Side-chain swaps in a minibinder against a phosphohistidine phosphatase

The target is a phosphohistidine phosphatase from Bacteroidota.

Target sequence: MKQLIIFRHGKAEQNTMAIDDYDRELTERGKRNANDMGAFILKKAGVPDLILSSSAKRAHQTAIIAAKSIGYPENEIQTDQNLYFAPERWIMNVLSKLPDNINSCIFVGHNPGLTDLINSLGVQLDNLPTASTACFEFNVDSWREVSTDQANFKWLKIAKEL

Starting minibinder sequence: NLLRLIDDPRFSPGDHERFLRWHRRYFRDYERSKRELGPDDPETRDYLDEAEEYLSNALHAAIVSPEEKEEILRELERIKRQ

In silico complex, binder last:
């Protein structure tokens, strides 16, 4: 059985002419929400085998803060620049290549790819809000066997609901 | 637009228009929340932050004409002053 937790980065500081979008940092509320969502994930699903994140600052900070709440080592978080604004199909391709000894993965990323992924996994959603998560399970032994039509929806948690 | 696909493979066709649509929706929610809860209410600020996020994403999602780029940058500056 494989478990995927989809996690949109927390609220980031407003864009300015002086700051590249890639480098925008979380607001204090964004940090607080990431911390609270990490605690929720620990309670609901436990410690994951892998935290995989977009390398954009706001996504990586979200992953770091959530990992601390979960008790997941920061130095084991994996980042990938190709996940910055990755479309749904690229996210699925990366997931299909995960080692089979990884049974649970938290993926921290961006819209529209995350919202599109949730819809392709069978949950109608117009927009996944910042710092919010959705969990899916797949009754398979290998990540290469994961398909969008075989997902079992487990939960959707909006940051405001915490 | 095919030119957008060639220059930035991270975005699908139509992502630019989708980001603009999300921007407009969240800005509308901001204006409503500002009227009902006030401009400094955390929920009002959250809507404005999402509206700016998607407008910024539209700027980065595609290669746009210099004219459209300037228009988006002017709107981002206007939002920043809200």
């Amino acid at each position: 059985m494989k478990q995927l937790i989809i996690f949109r980065h927390g609220k980031a500081e407003q864009n300015t002419m002086a700051i590249d979008d890639y480098d925008r940092e979380l607001t204090e509320r964004g940090k607080r929400n990431a911390n609270d969502m990490g605690a929720f994930i620990l309670k609901k699903a436990g410690v994951p085998d892998l935290i995989l994140s977009s390398s954009a600052k706001r996504a990586h900070q979200t992953a770091i803060i959530a990992a601390k709440s979960i008790g997941y080592p920061e130095n084991e978080i994996q980042t990938d620049q190709n996940l910055y604004f990755a479309p749904e199909r690229w996210i699925m391709n990366v997931l299909s290549k995960l080692p089979d000894n990884i049974n649970s993965c938290i993926f921290v990323g961006h819209n529209p790819g995350l919202t599109d992924l949730i819809n392709s996994l069978g949950v109608q959603l117009d927009n996944l809000p910042t710092a919010s998560t959705a969990c899916f399970e797949f009754n398979v032994d290998s990540w290469r066997e994961v398909s969008t039509d075989q997902a079992n929806f487990k939960w959707l948690k909006i940051a405001k609901e915490l | 637009n095919l030119l957008r696909l060639i220059d930035d493979p991270r975005f699908s066709p139509g992502d630019h228009e989708r980001f603009l649509r999300w921007h407009r929706r969240y800005f509308r929610d901001y204006e409503r929340s500002k009227r009902e809860l006030g401009p400094d209410d955390p929920e009002t600020r959250d809507y404005l932050d999402e509206a700016e996020e998607y407008l910024s994403n539209a700027l980065h999602a595609a290669i746009v004409s210099p004219e459209e780029k300037e228009e988006i940058l002017r709107e981002l500056e206007r939002i920043k002053r809200q």

All structures and outcomes described here are computed predictions, plausible but not checked by experiment.

The first variant, R18S+L73D+E77K, scores far below the starting design, which remains the incumbent. In the incumbent, binder Arg18 forms a salt bridge with target Asp116, and target Met17 lies against binder Leu73 and grazes binder Glu77. The variant cannot be placed reliably on the target. Serine cannot keep the charge pair, and aspartate is a poor partner for methionine, so either swap could be costly, but the three effects cannot be separated.

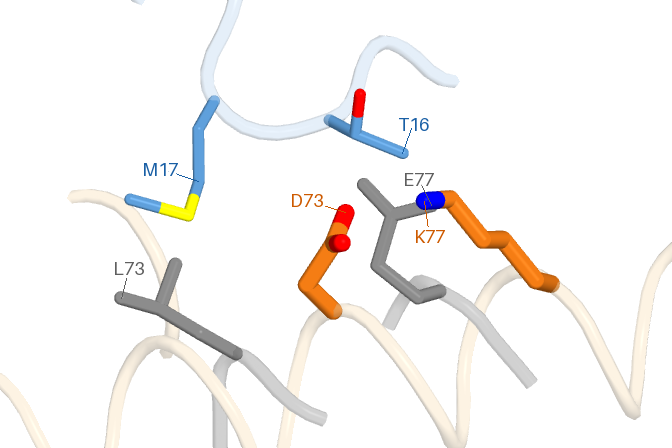
L73D and E77K near target Thr16 and Met17, with old side chains in gray, new ones in orange and target residues in blue. Each close-up shows one of several predicted models, with close polar atoms joined by dashes; the text follows the consensus of the predictions, so the two can differ.

D46E scores about level with the incumbent and is not kept. Binder Asp46 pairs with target Arg29, whereas the longer glutamate only brushes target Arg29 and Lys160. Binder Asp49 also loses its salt bridge to target Lys11, while binder His60 gains contact with target Phe85. Either these charge pairs are worth little or the new contact offsets their loss.

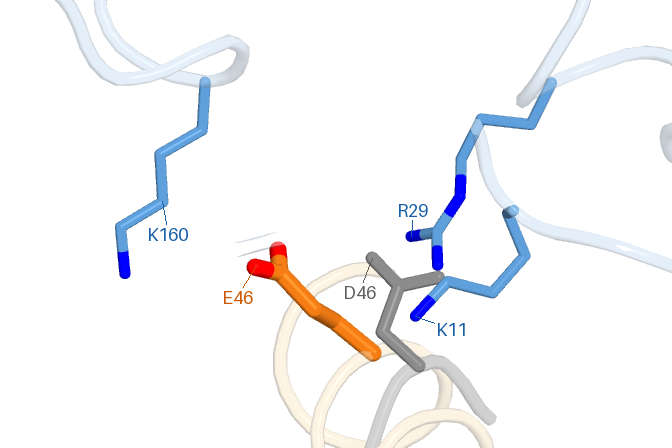
D46E with target Lys11, Arg29 and Lys160.

With P9F, predicted binding is essentially unchanged, and the incumbent stays. Pro9, in a binder loop, rests against target Trp90, but phenylalanine finds no lasting partner there. New polar contacts elsewhere may compensate: binder Glu52, Ser56 and His60 reach target Lys11, Gln14 and Tyr84, respectively.

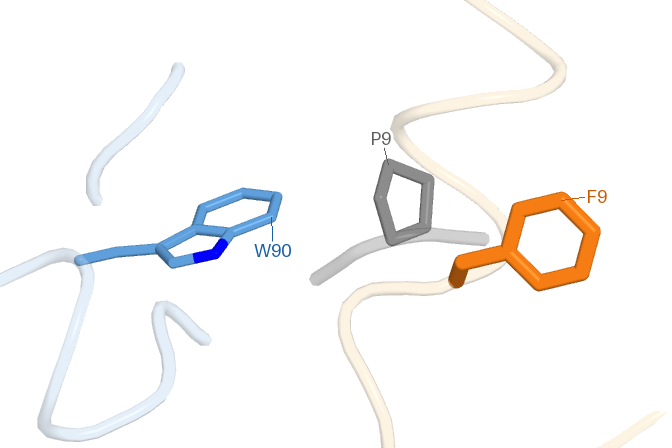
P9F with target Trp90.

D46P+D49T+Y54F underperforms the incumbent in silico. All three swaps lie in the binder's third helix. The salt bridges from binder Asp46 and Asp49 to target Arg29 and Lys11 disappear, and the threonine lies against target Gln14 and Arg24. Binder Tyr54 hydrogen-bonds to target Asn111 and Asn127; phenylalanine, lacking the hydroxyl, instead sits against target Phe85, Asn111 and Pro112. The whole binder shifts. Lost polar contacts and helix strain from proline are both plausible causes.

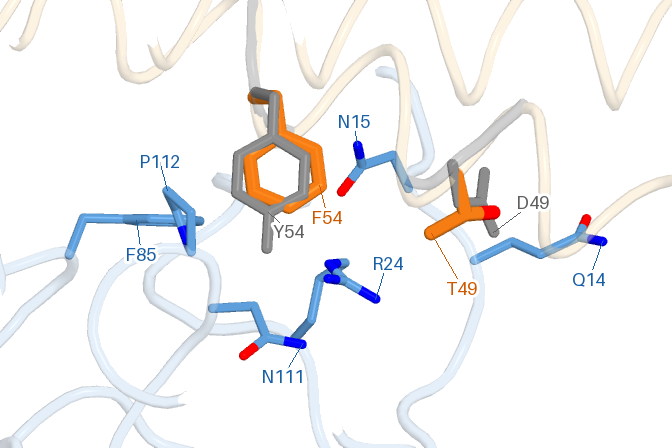
Y54F and D49T with target Gln14, Asn15, Arg24, Phe85, Asn111 and Pro112, the old binder overlaid on the new pose.

F19M+L48A+E52K is predicted to bind worse than the incumbent. Binder Met19 keeps the contact that phenylalanine makes with target Pro112, and binder position 48 has no stable partner before or after. Binder Glu52 lies along target Gln14 and hydrogen-bonds to the backbone of target Asn15, while lysine makes only a hydrogen bond to Gln14. That change is a reasonable suspect, although this variant does not isolate it.

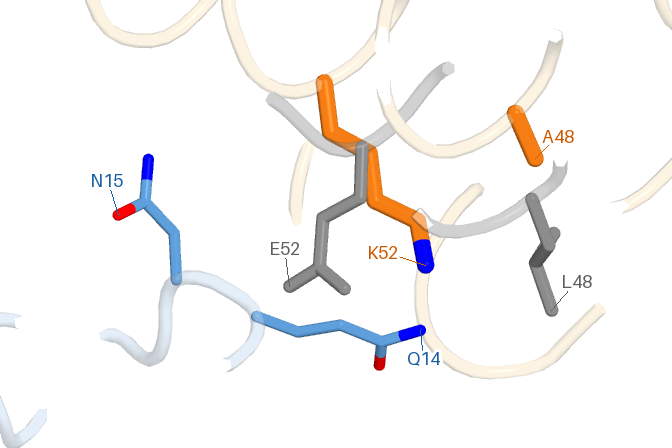
E52K and L48A with target Gln14 and Asn15.

The single swap E52D scores below the incumbent. Aspartate keeps the charge and hydrogen-bonds to target Asn15, but it gives up the backbone bond and the contact with target Gln14. Among other rearrangements, binder Asp49 and His60 lose their close fit against target Lys11 and Asp21. Since aspartate is one methylene shorter, reach appears to matter here, and negative charge alone is not enough.

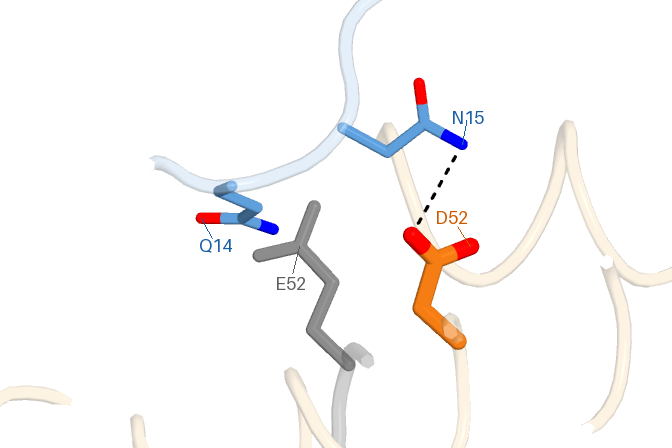
E52D with target Gln14 and Asn15.

R10M+E53W+H60N underperforms the incumbent by a wide margin in silico. It replaces binder Arg10, which lies against target Tyr84 and Trp90, binder Glu53, which bridges target Arg24 and Arg58, and binder His60, which touches target Asp21. No dependable model of the complex emerges. A bulky, neutral tryptophan seems a poor substitute for a carboxylate between two arginines, but the other swaps may contribute.

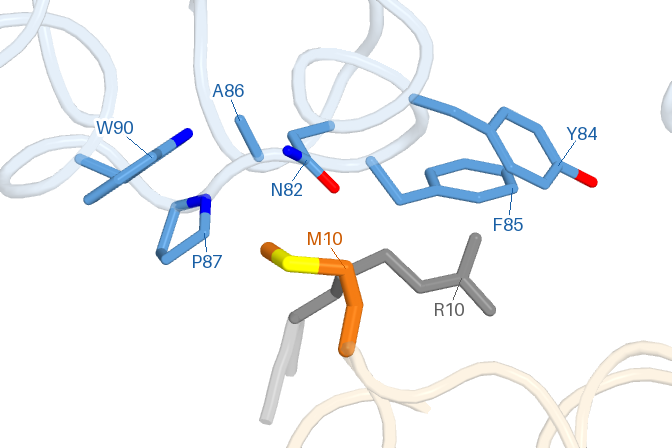
R10M with target Asn82, Tyr84, Phe85, Ala86, Pro87 and Trp90.

For R10Y+L48Y+D49N, predicted binding is worse than the incumbent's. The variant's position on the target is uncertain, so its new contacts cannot be read. It removes the binder arginine that lies against target Tyr84 and Trp90 and neutralizes the binder aspartate that pairs with target Lys11. Arginine's flat, charged end suits aromatic rings, and both variants that replace it fare poorly, though neither changes it alone.

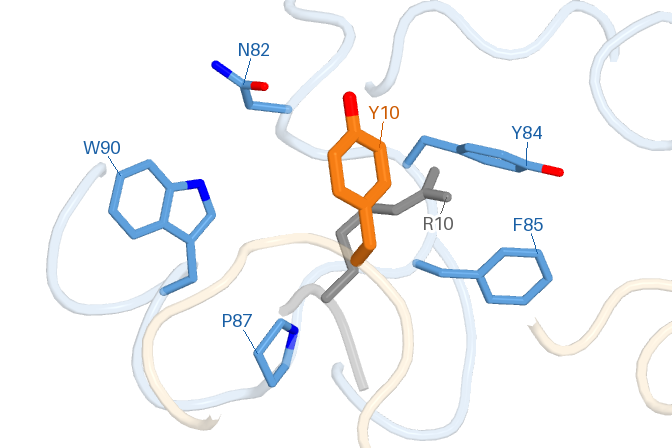
R10Y with target Asn82, Tyr84, Phe85, Pro87 and Trp90.

L48F scores below the incumbent. Binder Leu48 makes no consistent contact with the target, and phenylalanine only skims target Gln14. Elsewhere, binder Arg25 and Asp46 gain contacts with target Asp126 and Lys160, while binder Arg10 leaves target Tyr84. These mixed changes do not clearly explain the decline.

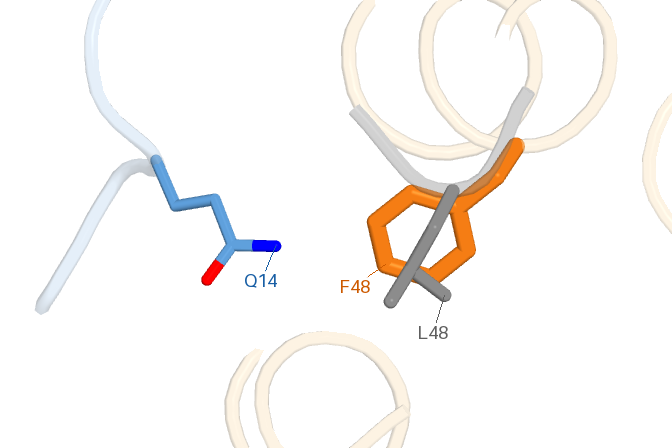
L48F with target Gln14.

E53K is predicted to bind far worse than the incumbent. Binder Glu53 forms salt bridges with target Arg24 and Arg58, and with lysine in its place no trustworthy binding arrangement is found. The likely reason is that a positive side chain now faces two positive partners, turning attraction into repulsion. As a single swap, this directly shows how sensitive position 53 is, and it fits the earlier result with tryptophan.

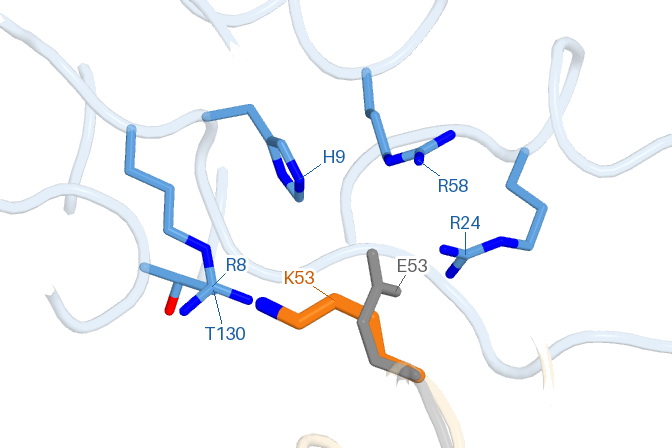
E53K overlaid on the incumbent's pose, with target Arg8, His9, Arg24, Arg58 and Thr130.

D46Q performs much like the incumbent in silico and is set aside. Glutamine trades the salt bridge with target Arg29 for contact with target Lys160. Meanwhile, target Lys11 switches its salt bridge from binder Asp49 to Glu52, binder Glu50 meets target Pro129, and binder Arg45 approaches the like-charged target Arg29. Together with D46E, this suggests that the charge pair at position 46 is dispensable.

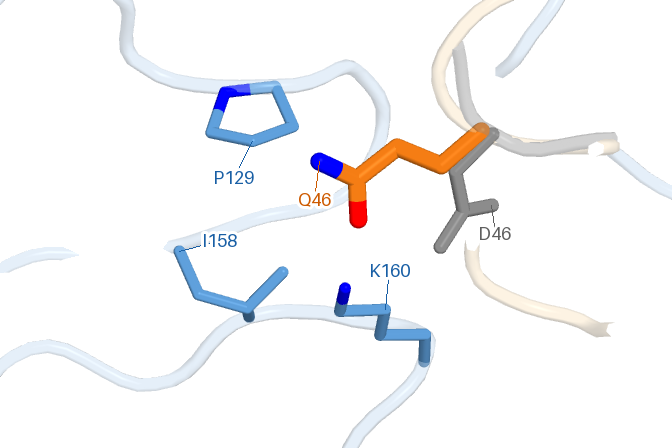
D46Q with target Pro129, Ile158 and Lys160, the old binder overlaid on the new pose.

D15N+R25E+L55N scores far above the incumbent and replaces it, so all three swaps carry forward. In the binder's second helix, Asn15 settles against target Pro112, which aspartate only grazes; a neutral amide may be easier to bury against that nonpolar ring. Binder positions 25 and 55 previously lack stable partners. Now Asn55 lightly touches target Gln14, and Glu25 sits near target Asp126, a pairing of like charges that would ordinarily be unfavorable.

Neighboring contacts change too. Binder Phe19 gains target Phe85 and Asn111, and binder Pro9 gains target Pro87. Binder Arg10 and Phe11 release target Tyr84 and Phe85, and binder Asp49 loses its salt bridge to target Lys11. A better-seated second helix is one possible reading, but the contacts do not fully explain so large a gain, and no single swap can take the credit.

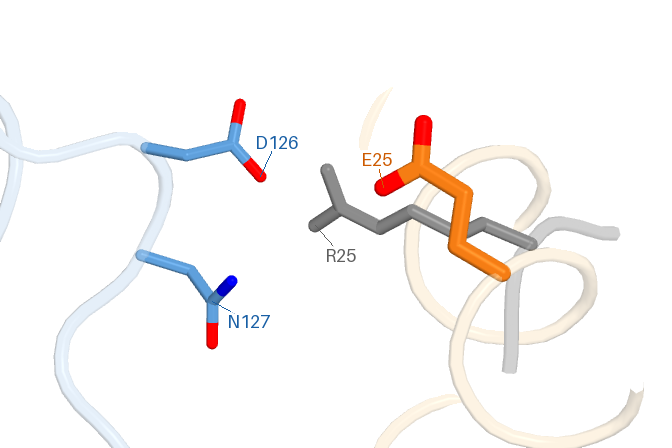
R25E with target Asp126 and Asn127.

D46F outperforms the new incumbent in silico and is kept. In place of the salt bridge to target Arg29, the phenylalanine ring lies against target Pro129, Ile158 and Lys160. Binder Leu59 also gains target Asn15, while binder Asn57 draws back from target Phe85. Proline, isoleucine and the carbon chain of lysine offer a nonpolar patch, which an aromatic ring probably covers better than a polar side chain does. This fits the lack of gain from glutamate and glutamine, although those swaps were made in the starting design.

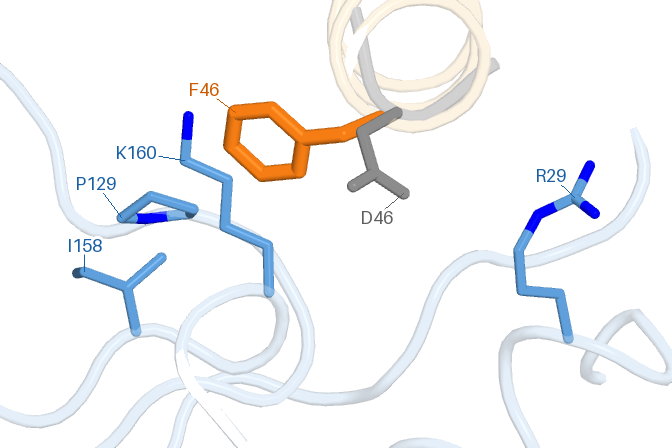
D46F with target Arg29, Pro129, Ile158 and Lys160.

S65L leaves predicted binding about where it is, so the incumbent with Phe46 stays. Position 65 lies in a binder loop, and neither serine nor leucine engages the target. Added nonpolar surface presumably helps little without a partner to cover.

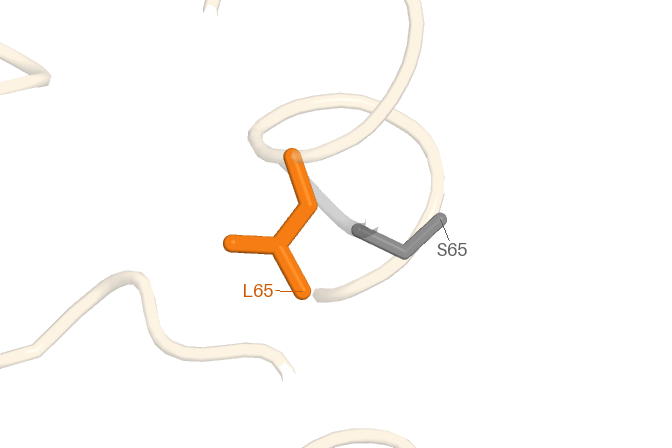
S65L, with no target residue near enough to show.

E31L scores on a par with the incumbent and is not adopted. Although position 31 belongs to the binder's second helix, which contributes to the interface, neither side chain there makes a lasting target contact. Its charge appears unimportant for recognition.

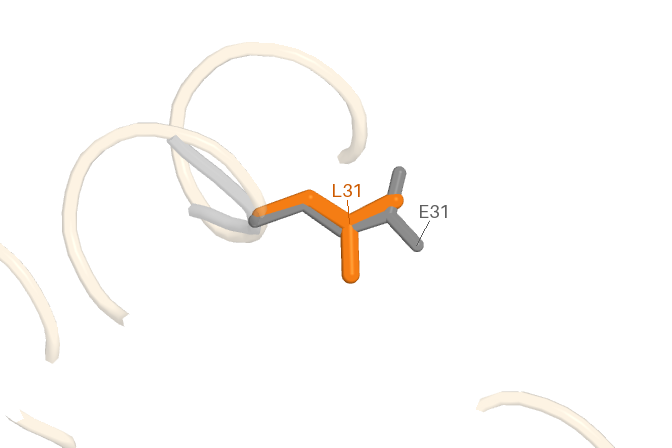
E31L, with no target residue within drawing range.

L73A makes no appreciable difference in silico, and leucine is retained. Leu73, in the binder's fourth helix, touches target Met17 in the starting design, but has no regular partner in the incumbent, and neither does alanine. There is apparently no interface contact left to lose.

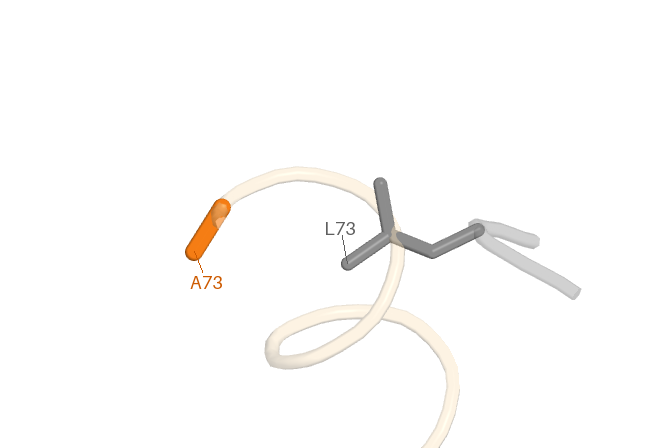
L73A, the old binder overlaid on the new pose, with no target residue near enough to show.

R45K is predicted to bind about as well as the incumbent, which stays. At binder position 45, both arginine and lysine lie against target Arg29 and bring a positive charge close to it. The swap preserves the contact and the possible repulsion, which probably explains the even result.

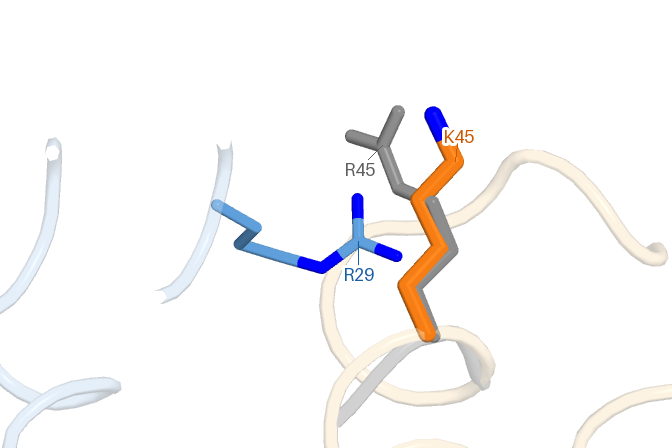
R45K with target Arg29.

H23L+R24K+N57D scores far below the incumbent and is discarded. Binder His23 and Arg24 have no persistent target contacts, while binder Asn57 lightly touches target Arg8, Arg24, Arg58 and Phe85. An aspartate near those arginines might look attractive, yet the variant cannot be positioned with confidence. The contacts do not explain this. A partly buried charge or a disturbance of the binder's own fold could be responsible, and none of the swaps is tested alone.

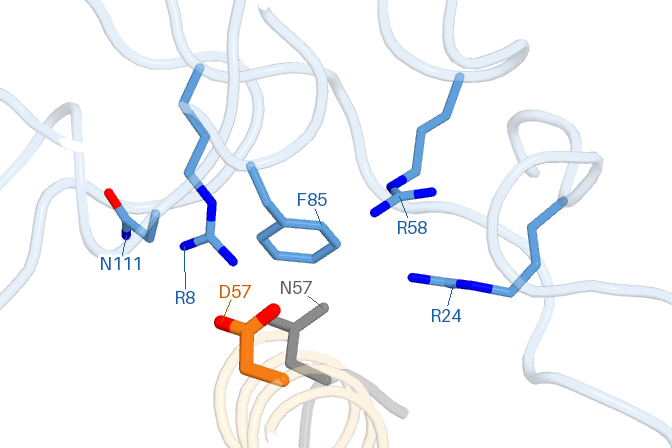
N57D with target Arg8, Arg24, Arg58, Phe85 and Asn111.

The best design overall carries D15N+R25E+D46F+L55N. It is predicted to bind far better than the starting design, and its interface is modelled with confidence.

Final sequence: NLLRLIDDPRFSPGNHERFLRWHREYFRDYERSKRELGPDDPETRFYLDEAEEYNSNALHAAIVSPEEKEEILRELERIKRQ

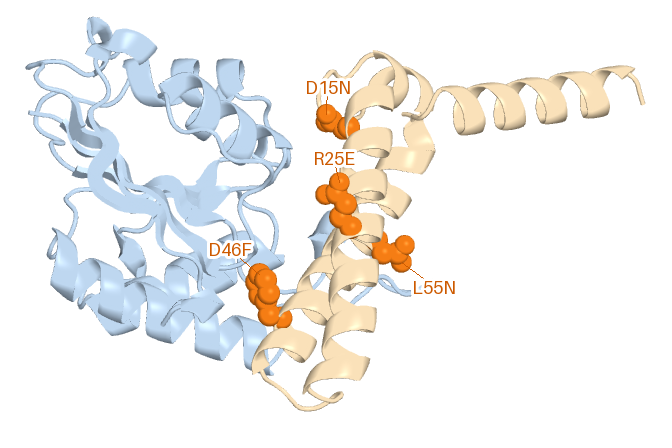
The final complex, with the target in pale blue, the binder in pale orange and the side chains that differ from the start as orange spheres.

Against this target, the predictions favor a binder whose third helix presents acidic side chains to a basic surface. Single swaps give the firmest evidence: position 53 favors glutamate facing target Arg24 and Arg58, position 52 favors the reach of glutamate toward target Gln14, and position 46 benefits from phenylalanine over target Pro129, Ile158 and Lys160. In the final model, binder Glu50 also pairs with target Arg8, and binder Tyr54 hydrogen-bonds to target Arg8, Asn111 and Asn127, though neither is tested alone.

The rest of the interface is inferred from modelled contacts and combined swaps. It favors uncharged binder side chains (Asn15, Phe19 and Trp22) around target Pro112, binder Arg18 and Arg21 opposite target Asp116 and Asp126, a hydrogen-bonding binder Tyr26 at target Asn127, and binder Arg10 against target Phe85 and Trp90.

The predictions argue against a positive charge at binder position 53, a shorter acid at 52 and phenylalanine at 48. More tentatively, they disfavor combinations that remove binder Arg10, Arg18, Tyr54 or Asn57. They show little to gain from the swaps at binder positions 31, 65 and 73, where the side chains have no target surface to engage.